# Tuning a minibinder against an ArsR family regulator

Our target was an ArsR family transcriptional regulator from Haloferacales, or possibly one domain of it. Its site combined an exposed strand edge with a neighboring, largely hydrophobic surface formed by helices and strands.

Here is the target sequence: MLVIENGKTLAEQELFALMSAPAVPDLLRVADEPLTVKELSCRADVPLSTAYREVKRLHEAALFEKSIMVDHSDGRHVAQYHRTFERMEVSVTDDGLRIELAG

And here is the 83-residue minibinder we began with: SAEEIERAKKEILRLADELRKAVKRGDEKEARRVNRKVKKKLREVGMEKKFFIFKVDSFKNPEALLAAIKFLENFVNAYLKPQ

Predicted complex (target, then binder):
Amino acid sequence: MLVIENGKTLAEQELFALMSAPAVPDLLRVADEPLTVKELSCRADVPLSTAYREVKRLHEAALFEKSIMVDHSDGRHVAQYHRTFERMEVSVTDDGLRIELAG
Amino acid sequence: SAEEIERAKKEILRLADELRKAVKRGDEKEARRVNRKVKKKLREVGMEKKFFIFKVDSFKNPEALLAAIKFLENFVNAYLKPQ
């Protein structure tokens, strides 16, 4: 099990803010394999401009991983993204809110 | 079925609202009772097996608990959708 978050309050607040964006849970739901931003937008039923913005934020937060696929037909490089975890545990302890990412 | 999923989603969201109200009024016993119902429903729909685990180890931090309830609502809305 991979734990990305280590319980710091500020990091938890920043993760909470990112996860509060309306499109983010839907983008996370569909991103279980490498997909382009256009594919993510379509599958999550999220406007394309919103998908570009939130995918960038998710990648900057290390919640999405970027990979480059070379299109064999013309050699173009295509950016794809997928979530870096399989499961999320949200827990409340005496010390506060904890978000653990696993998988 | 799509109807069962939508009914389960509505019930979890209703329980989340009850949990929020109990937390806001400081009613820890009621909050514990409602939390048990939330966890039971999440297990029944298989959500804990697939993506999202909601765990309350302490009711002594209402600010954190209210934040966690918001996560619960957001992810239930995103993950419990009819096909």

Every structure and outcome you will meet was predicted by computation, and none was checked in the laboratory.

At the outset, the binder's strand paired with target Met88, Val90 and Val92 through backbone hydrogen bonds. Its third helix lay alongside, reaching from target Leu97 and Phe16 to Pro25 and Arg29. Each round modified the best design so far, which we will call the parent sequence.

## Round 1: F71M + F75K

Let us begin in the third helix. Binder Phe71 rested against target Phe16, Met19, Val90, Leu97 and Ile99, while binder Phe75 covered target Pro25, Leu28 and Met88. They became methionine and lysine.

Predicted affinity fell sharply. The variant could not be placed reliably, so its contacts were unknown. Putting a charge against hydrophobic residues was probably costly, although the mutations were not separated.

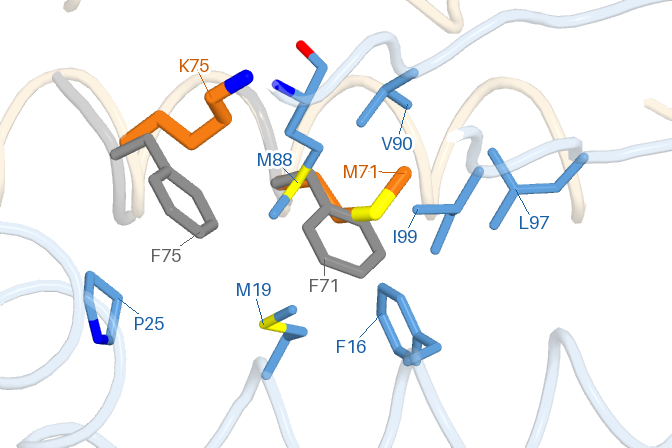
F71M + F75K laid onto the parent's pose, with old side chains gray, new ones orange, and target residues, including Phe16, Met19, Pro25 and Met88, blue. Only one of the repeated predictions is pictured each time, with dashes for its possible hydrogen bonds; the text goes by what most predictions agree on, which may be fewer bonds.

## Round 2: F52M + Y79E

Phe52, on the binder's strand, touched target Met88 and Val90. Tyr79, in its third helix, leaned on target Arg29 and hydrogen-bonded to that residue's backbone.

The calculation disfavored this pair. Met52 kept only Val90, and Glu79 touched Arg29 without the hydrogen bond or a salt bridge. Losing either aromatic ring may have loosened the fit.

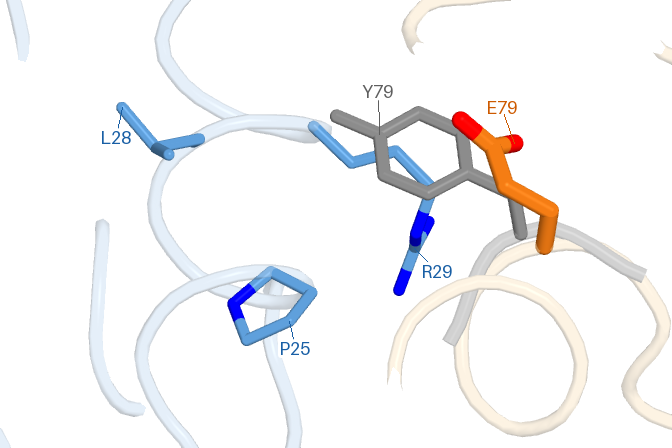
Y79E beside target Pro25, Leu28 and Arg29.

## Round 3: D57I + F75M

Binder Asp57, in a loop, bonded backbone to backbone with target Val92, and Phe75 again started against target Pro25, Leu28 and Met88.

This variant was expected to be a weaker binder. Ile57 preserved the backbone bond, but Met75 reached only Pro25, making poorer coverage of that hydrophobic patch the likelier cause.

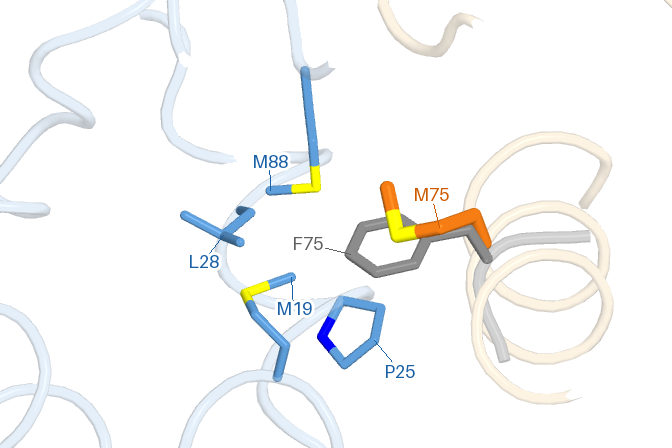
F75M with target Met19, Pro25, Leu28 and Met88.

## Round 4: F71I

Next, binder Phe71 changed alone, putting isoleucine where the ring had met target Phe16, Met19, Val90, Leu97 and Ile99.

Predicted affinity rose, and the variant became the parent sequence. Ile71 retained just Phe16 and Met19, but binder Asn74 now touched target Ser20 and Pro25 and hydrogen-bonded to the Ala21 backbone. Perhaps the smaller side chain let the helix settle more comfortably.

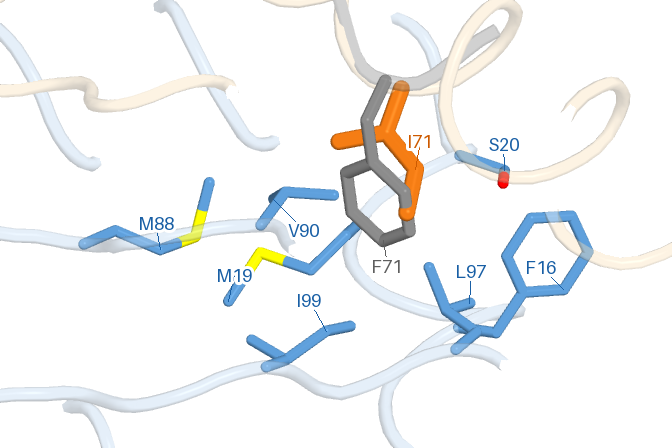
F71I among target Phe16, Met19, Val90, Leu97 and Ile99.

## Round 5: A67Q

One helical turn away, binder Ala67 touched only target Phe16.

Glutamine was favored by the calculation and carried forward. It reached target Leu97 as well as Phe16, and binder Lys70 also came against Phe16. Although glutamine ends in a polar group, its longer stem plausibly helped span these hydrophobic residues.

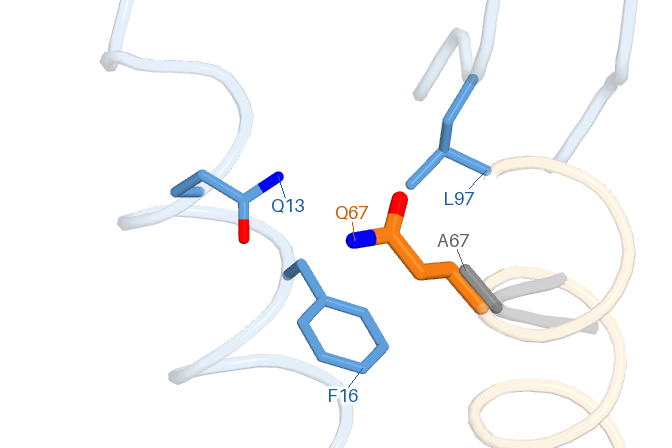
A67Q near target Gln13, Phe16 and Leu97.

## Round 6: K55Y

On the binder's strand, Lys55 made backbone hydrogen bonds with target Val90 and Val92 and lay against Ser91.

With tyrosine, predicted affinity hardly moved, and the parent sequence stayed. All those contacts survived, as we might expect for a pairing made through the backbone. Extra packing elsewhere brought no evident benefit.

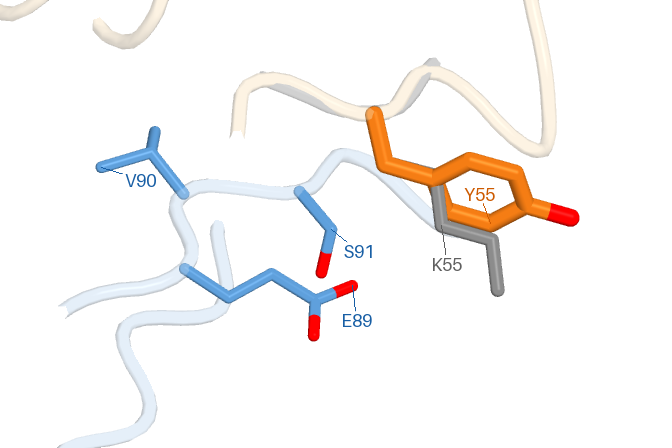
K55Y opposite target Glu89, Val90 and Ser91.

## Round 7: K55R

The same binder lysine, paired with target Val90 and Val92, now became arginine.

The mutation was predicted to be harmless but no improvement, so it was not kept. Arg55 held the old contacts and added a salt bridge to target Glu89. Competition from water may have left that bridge worth little.

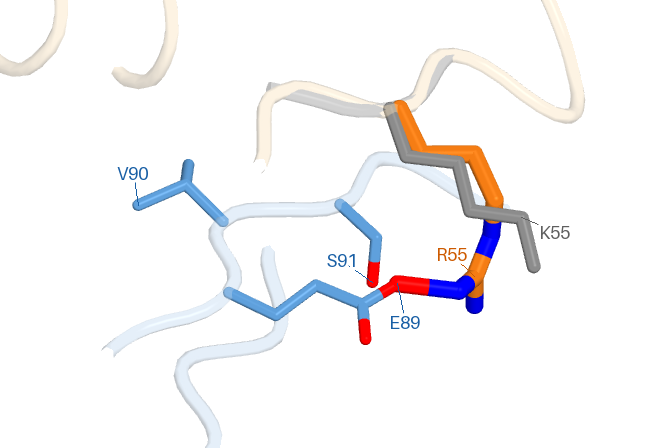
K55R alongside target Glu89, Val90 and Ser91.

## Round 8: K60H + L65M

Lys60, in a binder loop, only grazed target Asp94, and Leu65, in the third helix, scarcely reached target Val92.

The calculation had no real preference, and the parent sequence remained. His60 was still marginal, while Met65 made firmer contact with Val92, apparently too little to matter.

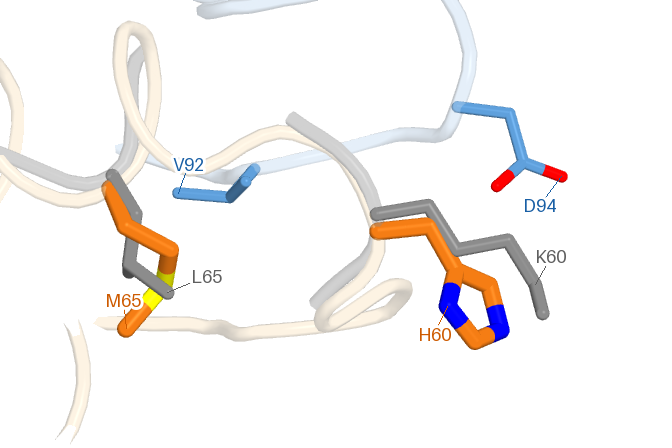
K60H + L65M with target Val92 and Asp94.

## Round 9: Y79F

Binder Tyr79 now sat against target Pro25 and Arg29, hydrogen-bonding to the latter's backbone. This mutation removed its hydroxyl.

Predicted affinity was about the same, and the change was left behind. Phe79 still touched Arg29 but lost Pro25 and the hydrogen bond, suggesting that the hydroxyl was dispensable.

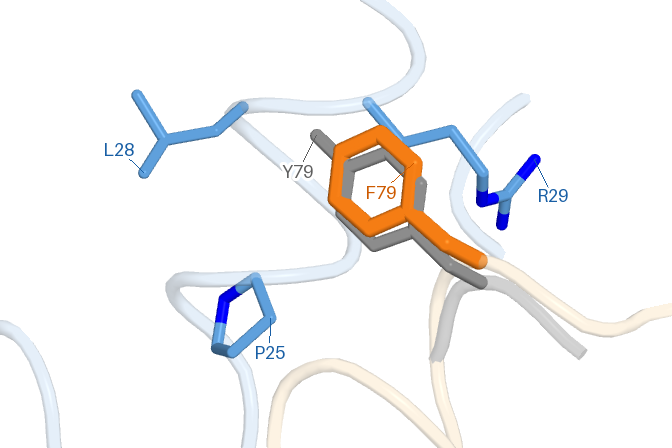
Y79F next to target Pro25, Leu28 and Arg29.

## Round 10: I71Y

Binder Ile71, by now touching target Phe16, Met19 and Val90, was exchanged for tyrosine.

Predicted affinity fell. Tyr71 actually added target Ser20, Leu97 and a hydrogen bond to the Phe16 backbone. But notice its neighbors: binder Gln67 and Lys70 lost Phe16, and Asn74 lost its bond to the target's Met19 backbone. As with phenylalanine, a bulky ring here seemed to gain contacts at the expense of the surrounding helix.

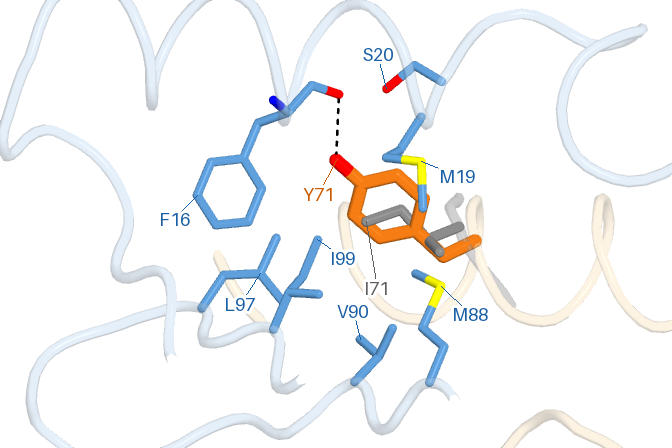
I71Y among target Phe16, Met19, Ser20, Val90 and Leu97.

## Round 11: N61Y

Asn61, in a binder loop, skimmed the target from Val92 to Gly96.

Tyrosine was predicted to be harmful. It lay against target Asp94 and bonded to its backbone, while binder Asn74 lost its hydrogen bond to target Ala21. These contacts did not clearly explain the decline.

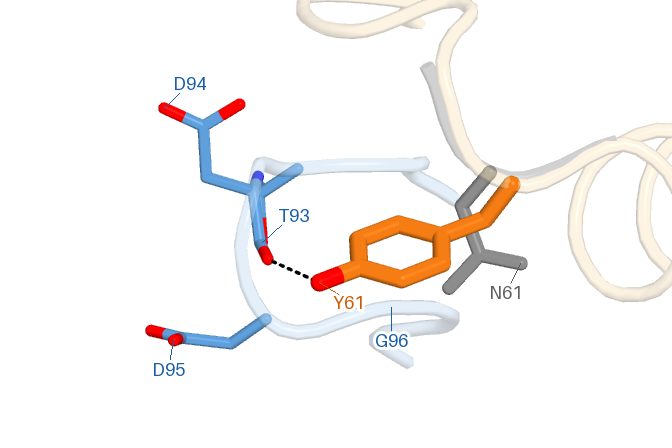
N61Y beside target Thr93, Asp94, Asp95 and Gly96.

## Round 12: N61K + Y79F

Here the binder's lightly engaged Asn61 became lysine, and Tyr79, against target Pro25 and Arg29, became phenylalanine.

Expected binding was essentially unchanged, so neither was retained. Phe79 behaved as before, and Lys61 engaged target Asp94 much as tyrosine had. The bond to target Ala21 vanished here too, so its loss alone probably did not explain the previous round.

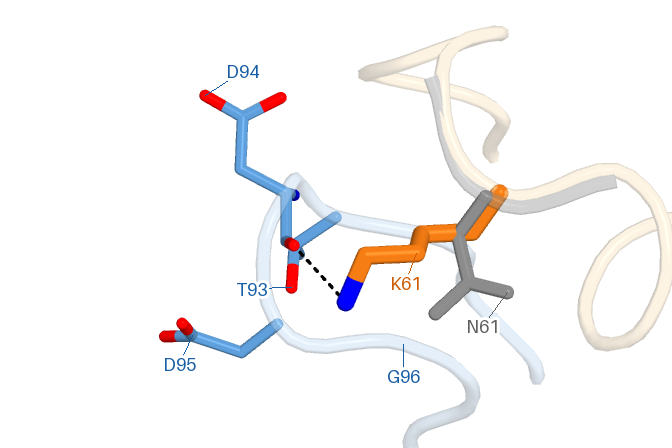
N61K near target Thr93, Asp94, Asp95 and Gly96.

## Round 13: F51G + L65V

At this stage, the only steady contact of binder Phe51, just before the strand, was a backbone hydrogen bond with target Met88. Binder Leu65 still just brushed target Val92.

The calculation favored the pair, and both entered the parent sequence. Gly51 kept the backbone bond and Val65 stayed peripheral. Elsewhere, binder Val56 met target Val92, and binder Lys60 formed a salt bridge with target Asp94. Smaller residues may have let the strand and loop readjust, but we cannot credit either mutation alone.

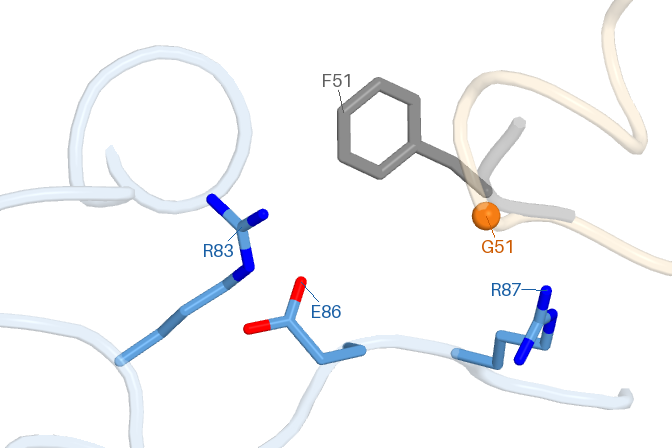
F51G with target Arg83, Glu86 and Arg87.

## Round 14: K37E

This mutation reversed the charge of Lys37, in the binder's second helix, which had no lasting contact with the target.

It was predicted to be neutral and was not adopted. Glu37 did not engage the target either, which likely explains why.

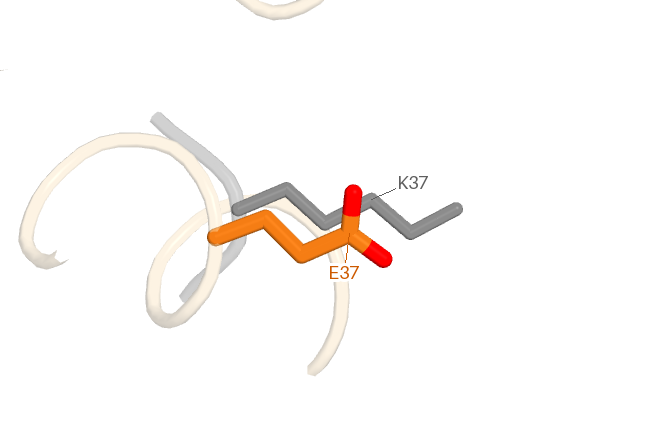
K37E, with no target residue close enough to be drawn.

## Round 15: V56L + Q67V

Val56, on the binder's strand, touched target Val92, while Gln67, on its third helix, spanned target Phe16 and Leu97.

A weaker binder was expected from this combination. Both new residues kept those partners, but binder Lys70 and Ile71 lost Phe16, and binder Phe52 lost target Met88. Either the larger leucine or the shorter, branched valine could have disturbed the neighboring fit.

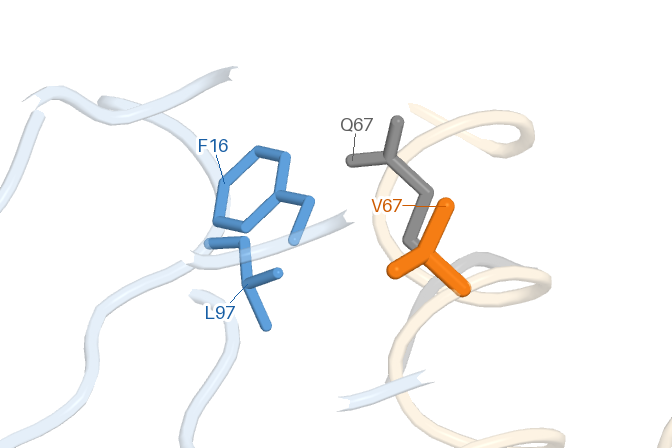
Q67V against target Phe16 and Leu97.

## Round 16: K60R + F75Y

Binder Lys60 held its salt bridge to target Asp94, and binder Phe75 nestled among target Met19, Pro25, Leu28 and Met88.

Together, these substitutions lowered predicted affinity. Arg60 lost the bridge, Tyr75 lost Met19, and binder Asn74 gave up contacts with target Ser20 and Ala21. A hydroxyl may have suited the hydrophobic patch poorly, though the loop mutation could also have been responsible.

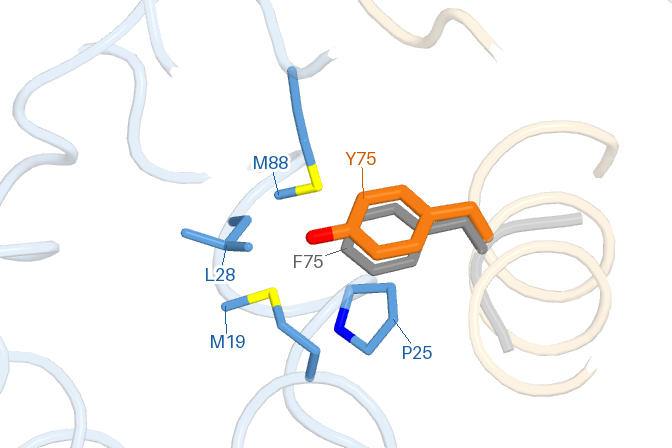
F75Y among target Met19, Pro25, Leu28 and Met88.

## Round 17: I53V

Ile53, on the binder's strand, made backbone hydrogen bonds to target Met88 and Val90 and rested against Glu89.

Valine was neither favored nor disfavored by the calculation, and the parent sequence stood. It preserved those contacts, so isoleucine's extra carbon appeared unimportant.

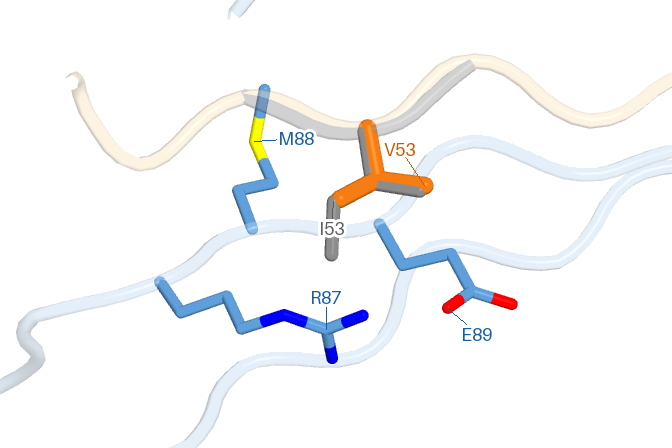
I53V opposite target Arg87, Met88 and Glu89.

## F51G + L65V + A67Q + F71I

The best design overall came from round 13 and carried these four mutations. Its interface was modelled with confidence, and it was expected to be a far stronger binder than the start.

Here is its sequence: SAEEIERAKKEILRLADELRKAVKRGDEKEARRVNRKVKKKLREVGMEKKGFIFKVDSFKNPEAVLQAIKILENFVNAYLKPQ

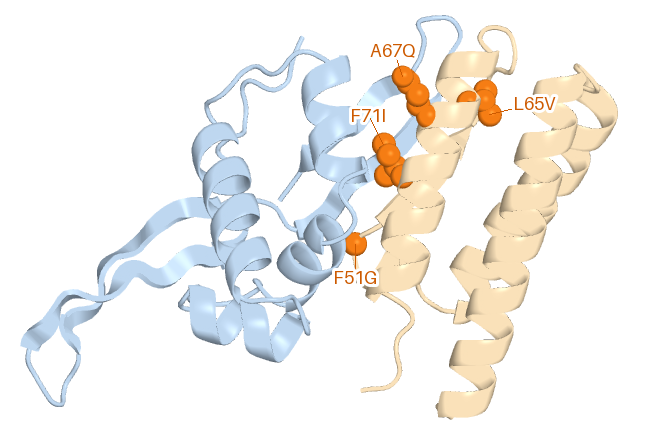
The whole final complex, with the target pale blue, the binder pale orange and the side chains that differ from the start as orange spheres.

So what did this target want? The predictions favored a binder whose residues 51 to 58 paired through the backbone with target Met88, Val90 and Val92. Positions 53 and 55 tolerated the substitutions tried, and glycine at 51 was favored together with valine at 65. The preferred design kept Phe52 and Val56 for hydrophobic packing and Lys60 opposite target Asp94, though none was varied alone.

On the binder's helix, the predictions most clearly favored compact, hydrophobic isoleucine at 71 and glutamine at 67, both against target Phe16, with Asn74 bonding to the nearby target backbone. Paired mutations also suggested keeping phenylalanine at 75, over target Pro25, Leu28 and Met88, and an aromatic ring at 79 against target Arg29.

The calculations argued against aromatic bulk at binder position 71, tyrosine at 61 and, less certainly, a charged, polar or slimmer residue at 75. An added contact was often no predicted gain, so judge each side chain by what happens to its neighbors as well.